# Nanobody mutations against a Succinivibrio PD-(D/E)XK nuclease domain

The site on this Succinivibrio PD-(D/E)XK nuclease domain-containing protein is a largely helical surface of leucine, valine and alanine, edged with lysine and glutamate. A nanobody has to cover the nonpolar ground while accommodating the charges around it. All structures here are models, and every effect on binding is a computed judgment rather than a measurement.

Target: MTSEASPYSREECQKALIKVFSAALNTFGYDDNEAFKSEHYCRDIIYFTLSLSGISAQREVISAKGRADLVVELTDKRYVFEFKLADTKSSEDKLLEEAVEQTKDKRYGEILPIKDLIRFAVVVNSNEKAVTEWKIVDIGL

Starting nanobody: EVQLVESGGGLVQAGGSLRLSCVASGIIFNFGFSAWYRQPPGNERDWVATITPVFEVYADSVKGRFTVSRDNAKNTLYLQMNSLEPEDTATYYCWDFELDIWGQGTLVTVSS

Here is the predicted structure of the unmutated complex.
Amino acid sequence: MTSEASPYSREECQKALIKVFSAALNTFGYDDNEAFKSEHYCRDIIYFTLSLSGISAQREVISAKGRADLVVELTDKRYVFEFKLADTKSSEDKLLEEAVEQTKDKRYGEILPIKDLIRFAVVVNSNEKAVTEWKIVDIGL
Amino acid sequence: EVQLVESGGGLVQAGGSLRLSCVASGIIFNFGFSAWYRQPPGNERDWVATITPVFEVYADSVKGRFTVSRDNAKNTLYLQMNSLEPEDTATYYCWDFELDIWGQGTLVTVSS
Repeated sequence: MTSEASPYSREECQKALIKVFSAALNTFGYDDNEAFKSEHYCRDIIYFTLSLSGISAQREVISAKGRADLVVELTDKRYVFEFKLADTKSSEDKLLEEAVEQTKDKRYGEILPIKDLIRFAVVVNSNEKAVTEWKIVDIGL
Repeated sequence: EVQLVESGGGLVQAGGSLRLSCVASGIIFNFGFSAWYRQPPGNERDWVATITPVFEVYADSVKGRFTVSRDNAKNTLYLQMNSLEPEDTATYYCWDFELDIWGQGTLVTVSS
């Protein structure tokens, strides 16, 4: 009998990952008297945390249609992240939508070798120093 | 075939303590980026704690009471649960980012 790995296992694991991203942003982000300066700054904090955890990550990964912010390579899976930086709560939904559309348009992560792809759109709020909105992006809608 | 196996669950009175364990059967494996989740009866699975080489992160509901840890010599992931409350009653699952598999869970019942 084949039991599919539960599709819930990937989605349930998202909380664990997102919570680590938020902890890293809060812990390693620069001082209280300035908001984060850029999306690349937030990405670099997350990249560094993953690298110190022994996880293979690459920034600015080029594909035919564009450049992904961050790619994480596991043996049989590839995680792709597109980050947006919000400085107000009211802008988060629009920025999430932009990250989703950019990810769909660019089809990030379609590179060799072929792997199982999981694509994220992620919004970081600079005042909260945390991920505040995110979703998995389905491309073949 | 690698499986995650949780153990250490049981019945405990409120205010008591339990330590859960998780091993990856079939290989020697160092838990690096790993988490505990729980599923209360009739409810969805909720995140409890994550451990990485850099730090540990906890759900607000368990901060100060639960500690996630690992012992590389035993290839075991732990969840130490103190000051247990009836609301902690759940099936507890471990998960690892690199393995990306779930175990069968271990039931914790906290009685008044």

Numbering runs sequentially along each chain, without an antibody numbering scheme. At the start, binder Phe33 (CDR1) and Phe97 (CDR3) share target Leu17 and Ile55, while binder Phe55 (CDR2) lies across a patch around target Ala23. The binder's framework residues Tyr37, Asp46 and Trp47 meet the helix carrying target Lys15 and Ala16. Each mutant is built on and compared with the reference, the best design so far.

## Trp95→Arg

The predicted effect of Trp95→Arg on affinity is strongly detrimental. In the reference, this CDR3 tryptophan rests against target Ala16. The mutant cannot be placed reliably, so its contacts are unknown, but a charge is plausibly a poor substitute for a ring beside a methyl group.

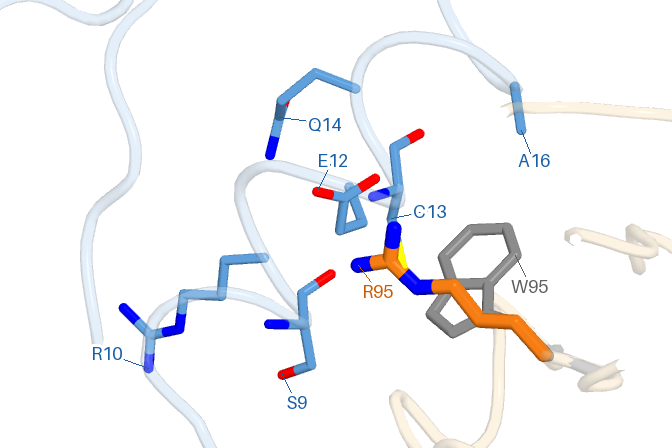
Trp95→Arg laid onto the earlier pose near target Cys13 and Ala16, with the old side chain gray, the new one orange and target residues blue. Dashes in these pictures mark polar contacts in a single prediction; a bond that most other predictions lack is treated as absent in the text.

## Pro53→Ala and Leu99→Arg

With Pro53→Ala and Leu99→Arg, the modelled interface is better than the reference's. In CDR2, proline touches target Ser53; alanine also reaches target Leu52 and makes a backbone hydrogen bond to that serine, perhaps helped by the amide hydrogen that proline lacks. Neither residue at CDR3 position 99 holds a steady contact.

Elsewhere, binder Phe33 gains target Leu50 and binder Arg45 reaches target Pro7, while binder Asp46 loses its salt bridge to target Lys15. The credit cannot be divided between the mutations, and both enter the new reference.

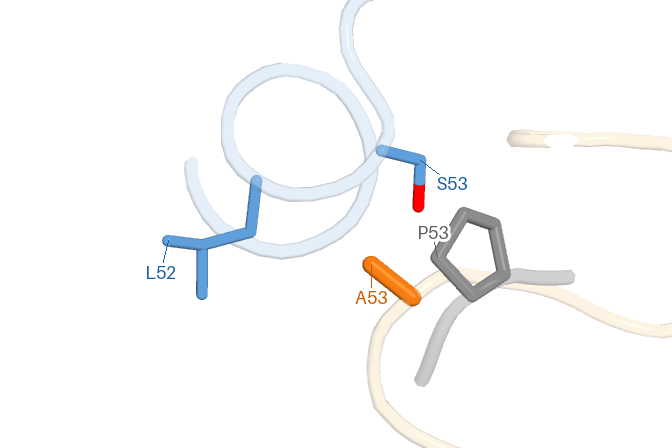
Pro53→Ala beside target Leu52 and Ser53.

## Asp100→Asn

Asp100→Asn leaves the binder's predicted hold neither tighter nor looser. The CDR3 aspartate forms a salt bridge with target Lys77, whereas neutral asparagine has no lasting partner. Either the bridge is worth little, or a new backbone hydrogen bond from binder Glu98 to target Thr75 compensates. The reference keeps aspartate.

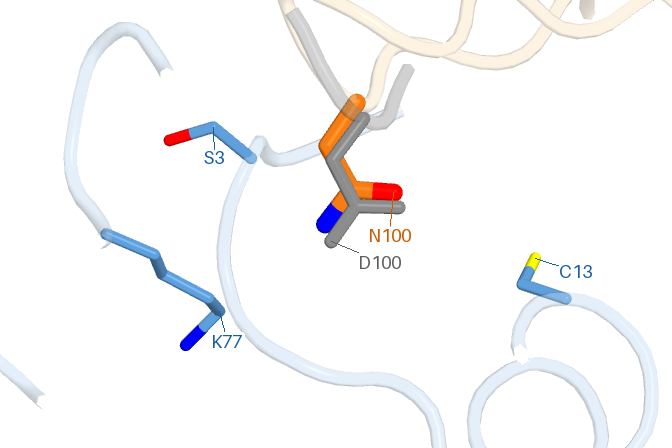
Asp100→Asn near target Lys77.

## Phe33→Trp and Phe97→Tyr

Together, Phe33→Trp and Phe97→Tyr are predicted to be very unfavorable for binding. The two phenylalanines cover a hydrophobic patch that includes target Leu17, Leu50, Ile55 and Leu74. The mutant has no dependable pose. Added bulk and polarity may both be unwelcome here, though this pair cannot show which mutation is responsible.

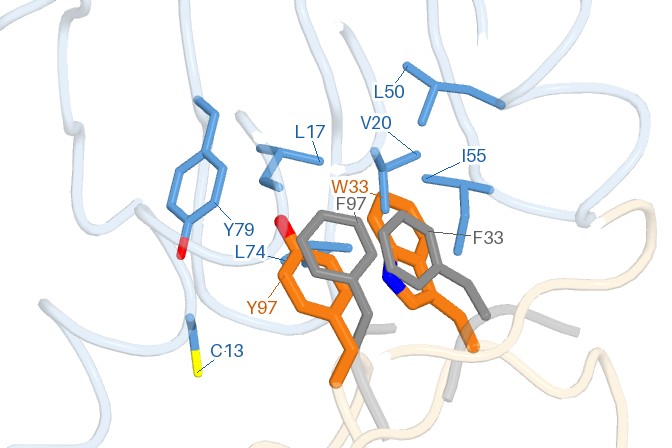
Phe33→Trp and Phe97→Tyr among target Leu17, Leu50, Ile55 and Leu74.

## Asp100→Ile

If we introduce Asp100→Ile, we expect looser binding. Isoleucine trades the salt bridge for packing against target Leu74 and Lys77. Asparagine gives up the same bridge without penalty, so the likelier problem is a branched, nonpolar side chain next to the lysine's charge. Aspartate stays.

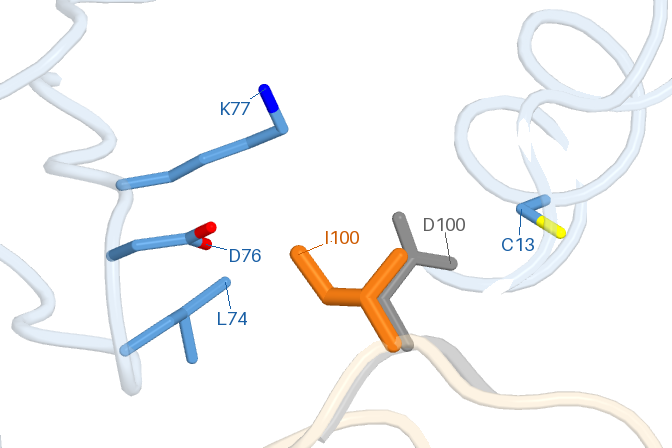
Asp100→Ile beside target Leu74 and Lys77.

## Phe55→Lys and Trp95→Phe

The computed effect of Phe55→Lys with Trp95→Phe is a large loss of affinity. Binder Phe55 covers target Val20, Ala23, Ala24, Phe28 and Thr49, of which lysine retains only Ala23. At binder position 95, either ring touches target Cys13. A charge on a mostly nonpolar patch is the more obvious suspect, but the smaller ring may contribute. Neither mutation is kept.

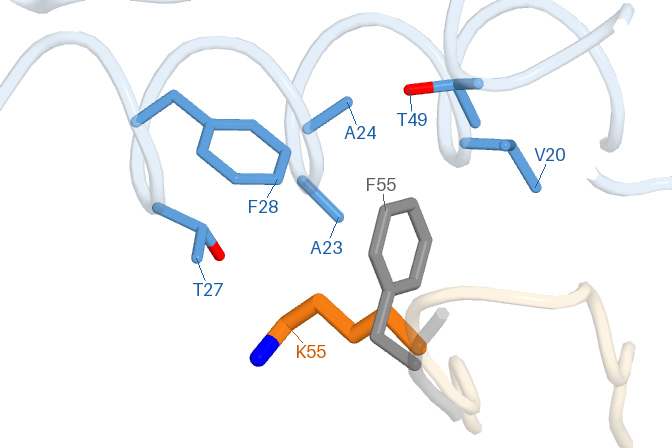
Phe55→Lys against target Val20, Ala23, Ala24 and Phe28.

## Ala53→Val and Phe55→Ile

The interface with Ala53→Val and Phe55→Ile is predicted to be about equal to the reference's. Valine preserves alanine's contacts, including the backbone bond to target Ser53. Isoleucine keeps target Ala23, Ala24 and Phe28 and adds Thr27, while releasing Val20 and Thr49; binder Val54 picks up the latter. This patch apparently does not require an aromatic ring. The reference is unchanged.

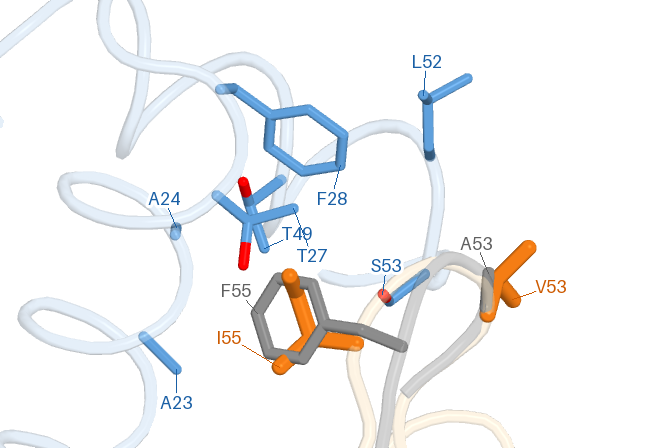
Ala53→Val and Phe55→Ile near target Ala23, Phe28, Leu52 and Ser53.

## Gly32→Pro and Phe97→Val

Gly32→Pro combined with Phe97→Val makes the modelled hold much looser. CDR1 position 32 only grazes target Ser53 with either residue. Binder Phe97 contacts target Leu17, Ile55, Leu74 and Tyr79, but valine merely brushes Leu74, and binder Ala53 also loses its backbone bond. Valine may be too short, or proline may distort its loop; the two effects are not separated.

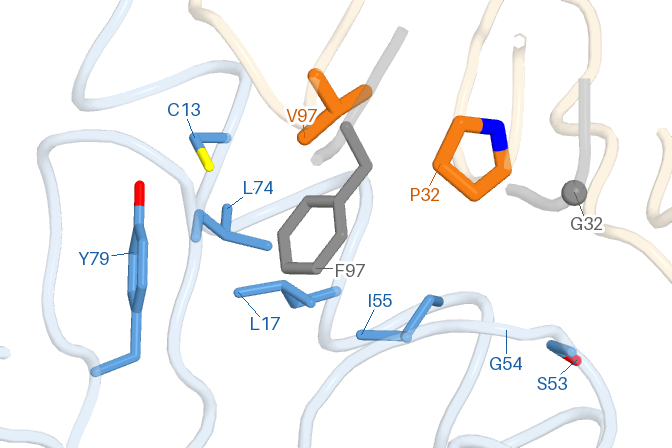
Gly32→Pro and Phe97→Val near target Ser53, Ile55, Leu74 and Tyr79.

## Thr50→Lys

Thr50→Lys is predicted to be strongly unfavorable. This CDR2 threonine makes only light contact with target Val20. Lysine extends to target Ala16 and Lys19, bringing two positive charges close, and binder Tyr37 loses its hydrogen bond to the backbone of target Glu12. Repulsion or crowding probably outweighs the extra packing.

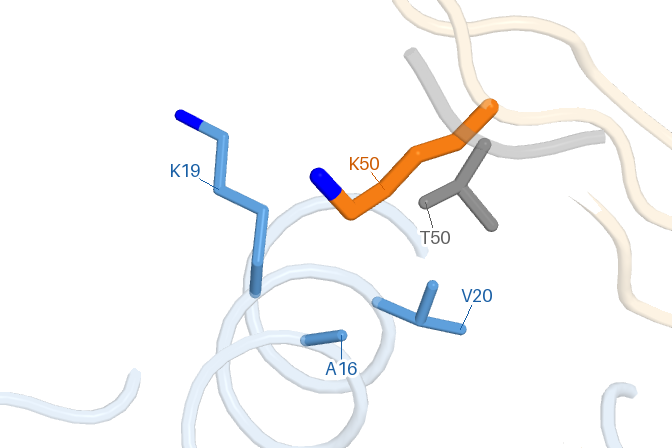
Thr50→Lys beside target Ala16, Lys19 and Val20.

## Phe33→Trp and Ala53→Asn

With Phe33→Trp and Ala53→Asn, we expect much looser binding. Tryptophan touches the same target residues as phenylalanine: Leu17, Val20, Leu50 and Ile55. Asparagine bonds to the backbone of target Leu52, replacing alanine's bond to target Ser53. These modest shifts do not explain so large a loss. Both mutants containing Trp33 fare badly, but neither tests it alone.

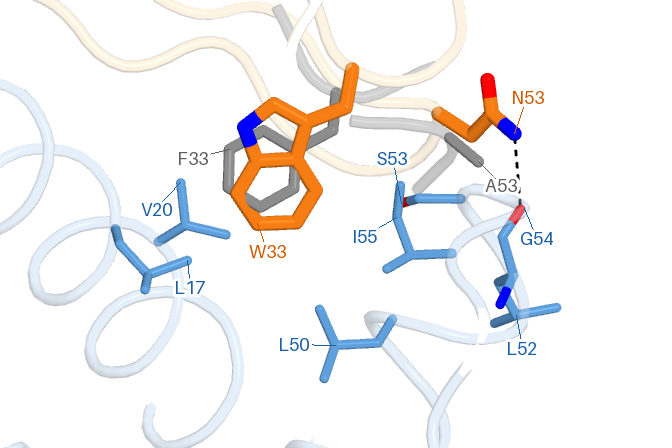
Phe33→Trp and Ala53→Asn near target Leu17, Val20, Leu52 and Ser53.

## Phe55→Met

The predicted effect of Phe55→Met on affinity is beneficial. Methionine holds target Ala23, Ala24 and Phe28 but gives up Val20 and Thr49. Binder Val57 takes over target Val20, and binder Tyr37 regains target Ala16. A flexible hydrophobic chain may fit this alanine-rich surface more closely than a rigid ring and let its neighbors settle. This mutant becomes the reference.

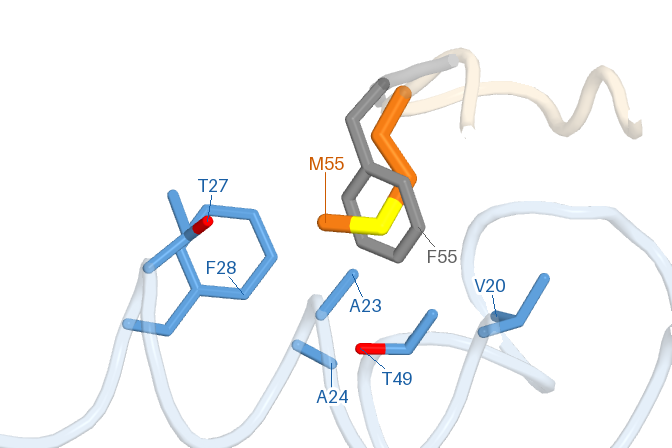
Phe55→Met against target Ala23, Ala24 and Phe28.

## Phe97→Tyr

The modelled interface for Phe97→Tyr is far worse than the reference's. Tyrosine retains target Leu17, Leu74 and Tyr79 but loses Ile55 and Val72. Its hydroxyl gains no hydrogen bond to the target, suggesting a polar group stranded in a tight hydrophobic pocket. This mutation could account for the earlier result with Trp33 on its own.

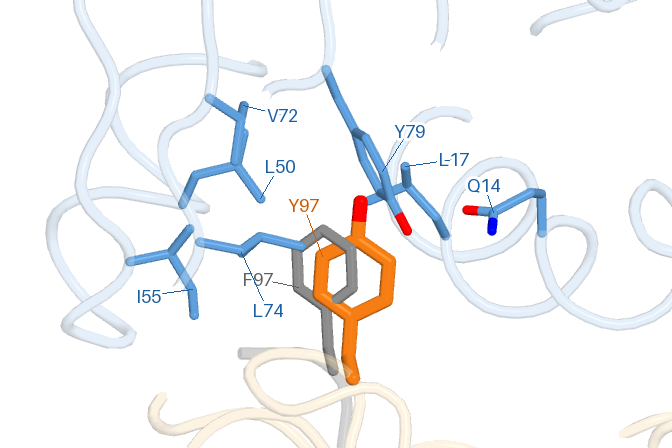
Phe97→Tyr among target Leu17, Ile55, Val72, Leu74 and Tyr79.

## Arg99→Tyr

After Arg99→Tyr, the computed hold on the target is about the same. Both side chains only skim target Thr75, and the loss of a backbone bond between binder Glu98 and that threonine has no evident net cost. Position 99 looks permissive, which hints that Ala53 matters more in the pair adopted earlier. Arginine remains.

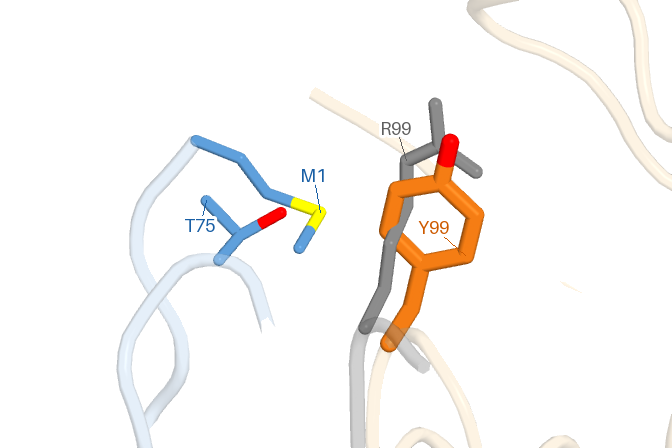
Arg99→Tyr near target Thr75.

## Trp95→Met

Trp95→Met is predicted to be unfavorable for binding. Tryptophan lightly touches target Cys13 and Ala16, while methionine keeps no steady contact. Binder Tyr37 also loses target Ala16, and binder Phe97 loses target Ile55. The large ring may brace these neighbors, doing more than its own contacts suggest. Tryptophan is retained.

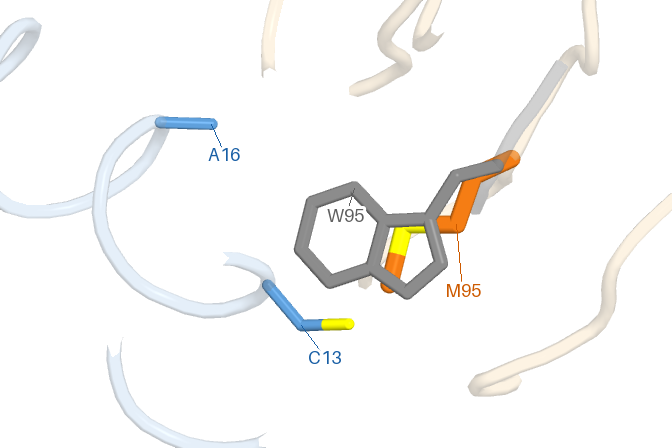
Trp95→Met near target Cys13 and Ala16.

## Phe97→Leu

If we introduce Phe97→Leu, the prediction is tighter binding. Leucine keeps target Ile55, Leu74 and Tyr79 and releases Leu17 and Val72. Next door, binder Glu98 gains hydrogen bonds to target Thr75, and binder Asp100 packs against target Lys77. Leucine seems long enough to reach the pocket, unlike valine, yet compact enough to let CDR3 sit closer. It is carried into the reference.

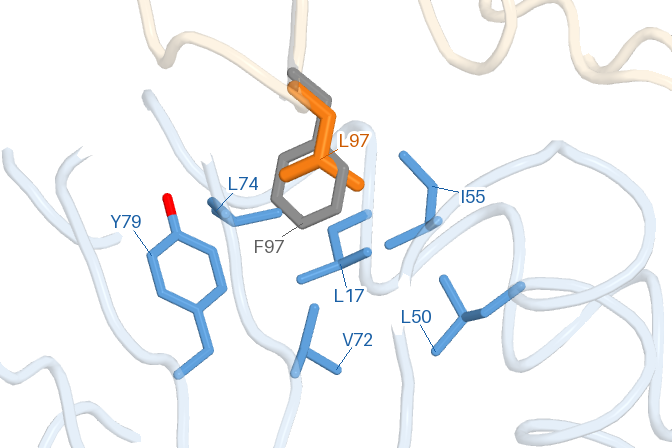
Phe97→Leu among target Ile55, Leu74 and Tyr79.

## Phe33→Lys

The expected effect of Phe33→Lys on affinity is severely detrimental. Phenylalanine sits among target Leu17, Val20, Leu50 and Ile55, none of which can offset a charge. No trustworthy pose emerges for the mutant, consistent with the cost of burying lysine there.

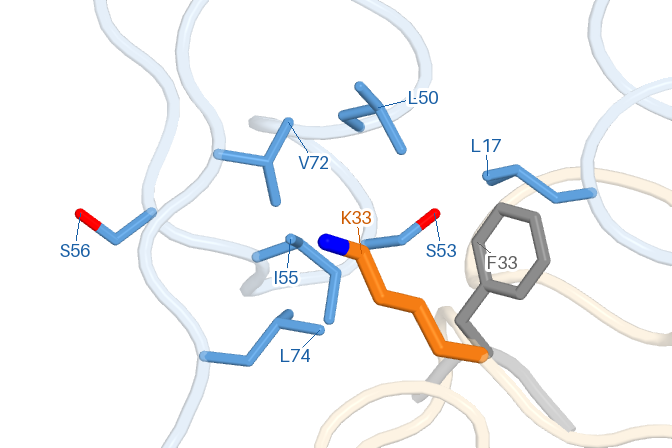
Phe33→Lys laid onto the earlier pose near target Leu17, Leu50 and Ile55.

## Met55→Phe

The interface for Met55→Phe is predicted to be worse than the reference's. The restored ring touches target Ala23, Ala24, Thr27 and Phe28, as methionine does, and adds Thr49, but binder Val57 loses target Ala23. The preference for methionine thus persists alongside Leu97, apparently reflecting fit more than breadth of contact.

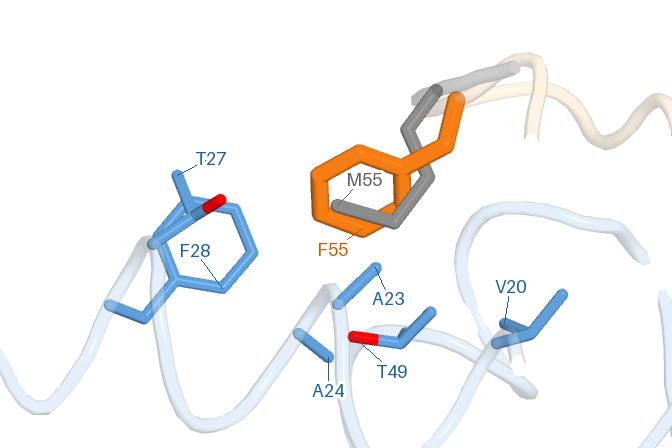
Met55→Phe against target Ala23, Ala24, Thr27, Phe28 and Thr49.

## The final design

The best design overall carries Pro53→Ala, Phe55→Met, Phe97→Leu and Leu99→Arg. It is predicted to bind far better than the starting nanobody, and its interface is modelled with confidence.

Final nanobody: EVQLVESGGGLVQAGGSLRLSCVASGIIFNFGFSAWYRQPPGNERDWVATITAVMEVYADSVKGRFTVSRDNAKNTLYLQMNSLEPEDTATYYCWDLERDIWGQGTLVTVSS

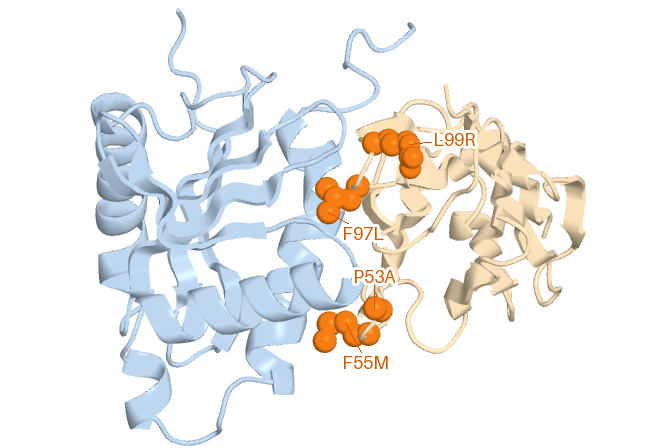
The final complex, with the target pale blue, the binder pale orange and side chains that differ from the start as orange spheres.

## What this target wants

The predictions favor well-fitted hydrophobic side chains at the center of the binder: phenylalanine at 33 against target Leu17, Val20, Leu50 and Ile55; leucine at 97 against target Ile55, Leu74 and Tyr79; and methionine at 55 over target Ala23, Ala24 and Phe28. They also favor keeping the large ring of binder Trp95 near target Ala16. Framework Tyr37, Asp46 and Trp47 contact the same helix but are untested.

Around this center, the favored binder has a small residue at 53 whose backbone bonds to target Ser53, and Glu98 bonded to target Thr75. Binder position 100 does better with aspartate or asparagine than with isoleucine, and 99 accepts arginine or tyrosine.

The predictions argue against a positive charge at binder positions 33, 50 and 95, and against tyrosine at 97. Lysine at 55, valine at 97 and tryptophan at 33 are also suspect, although each appears only alongside another mutation.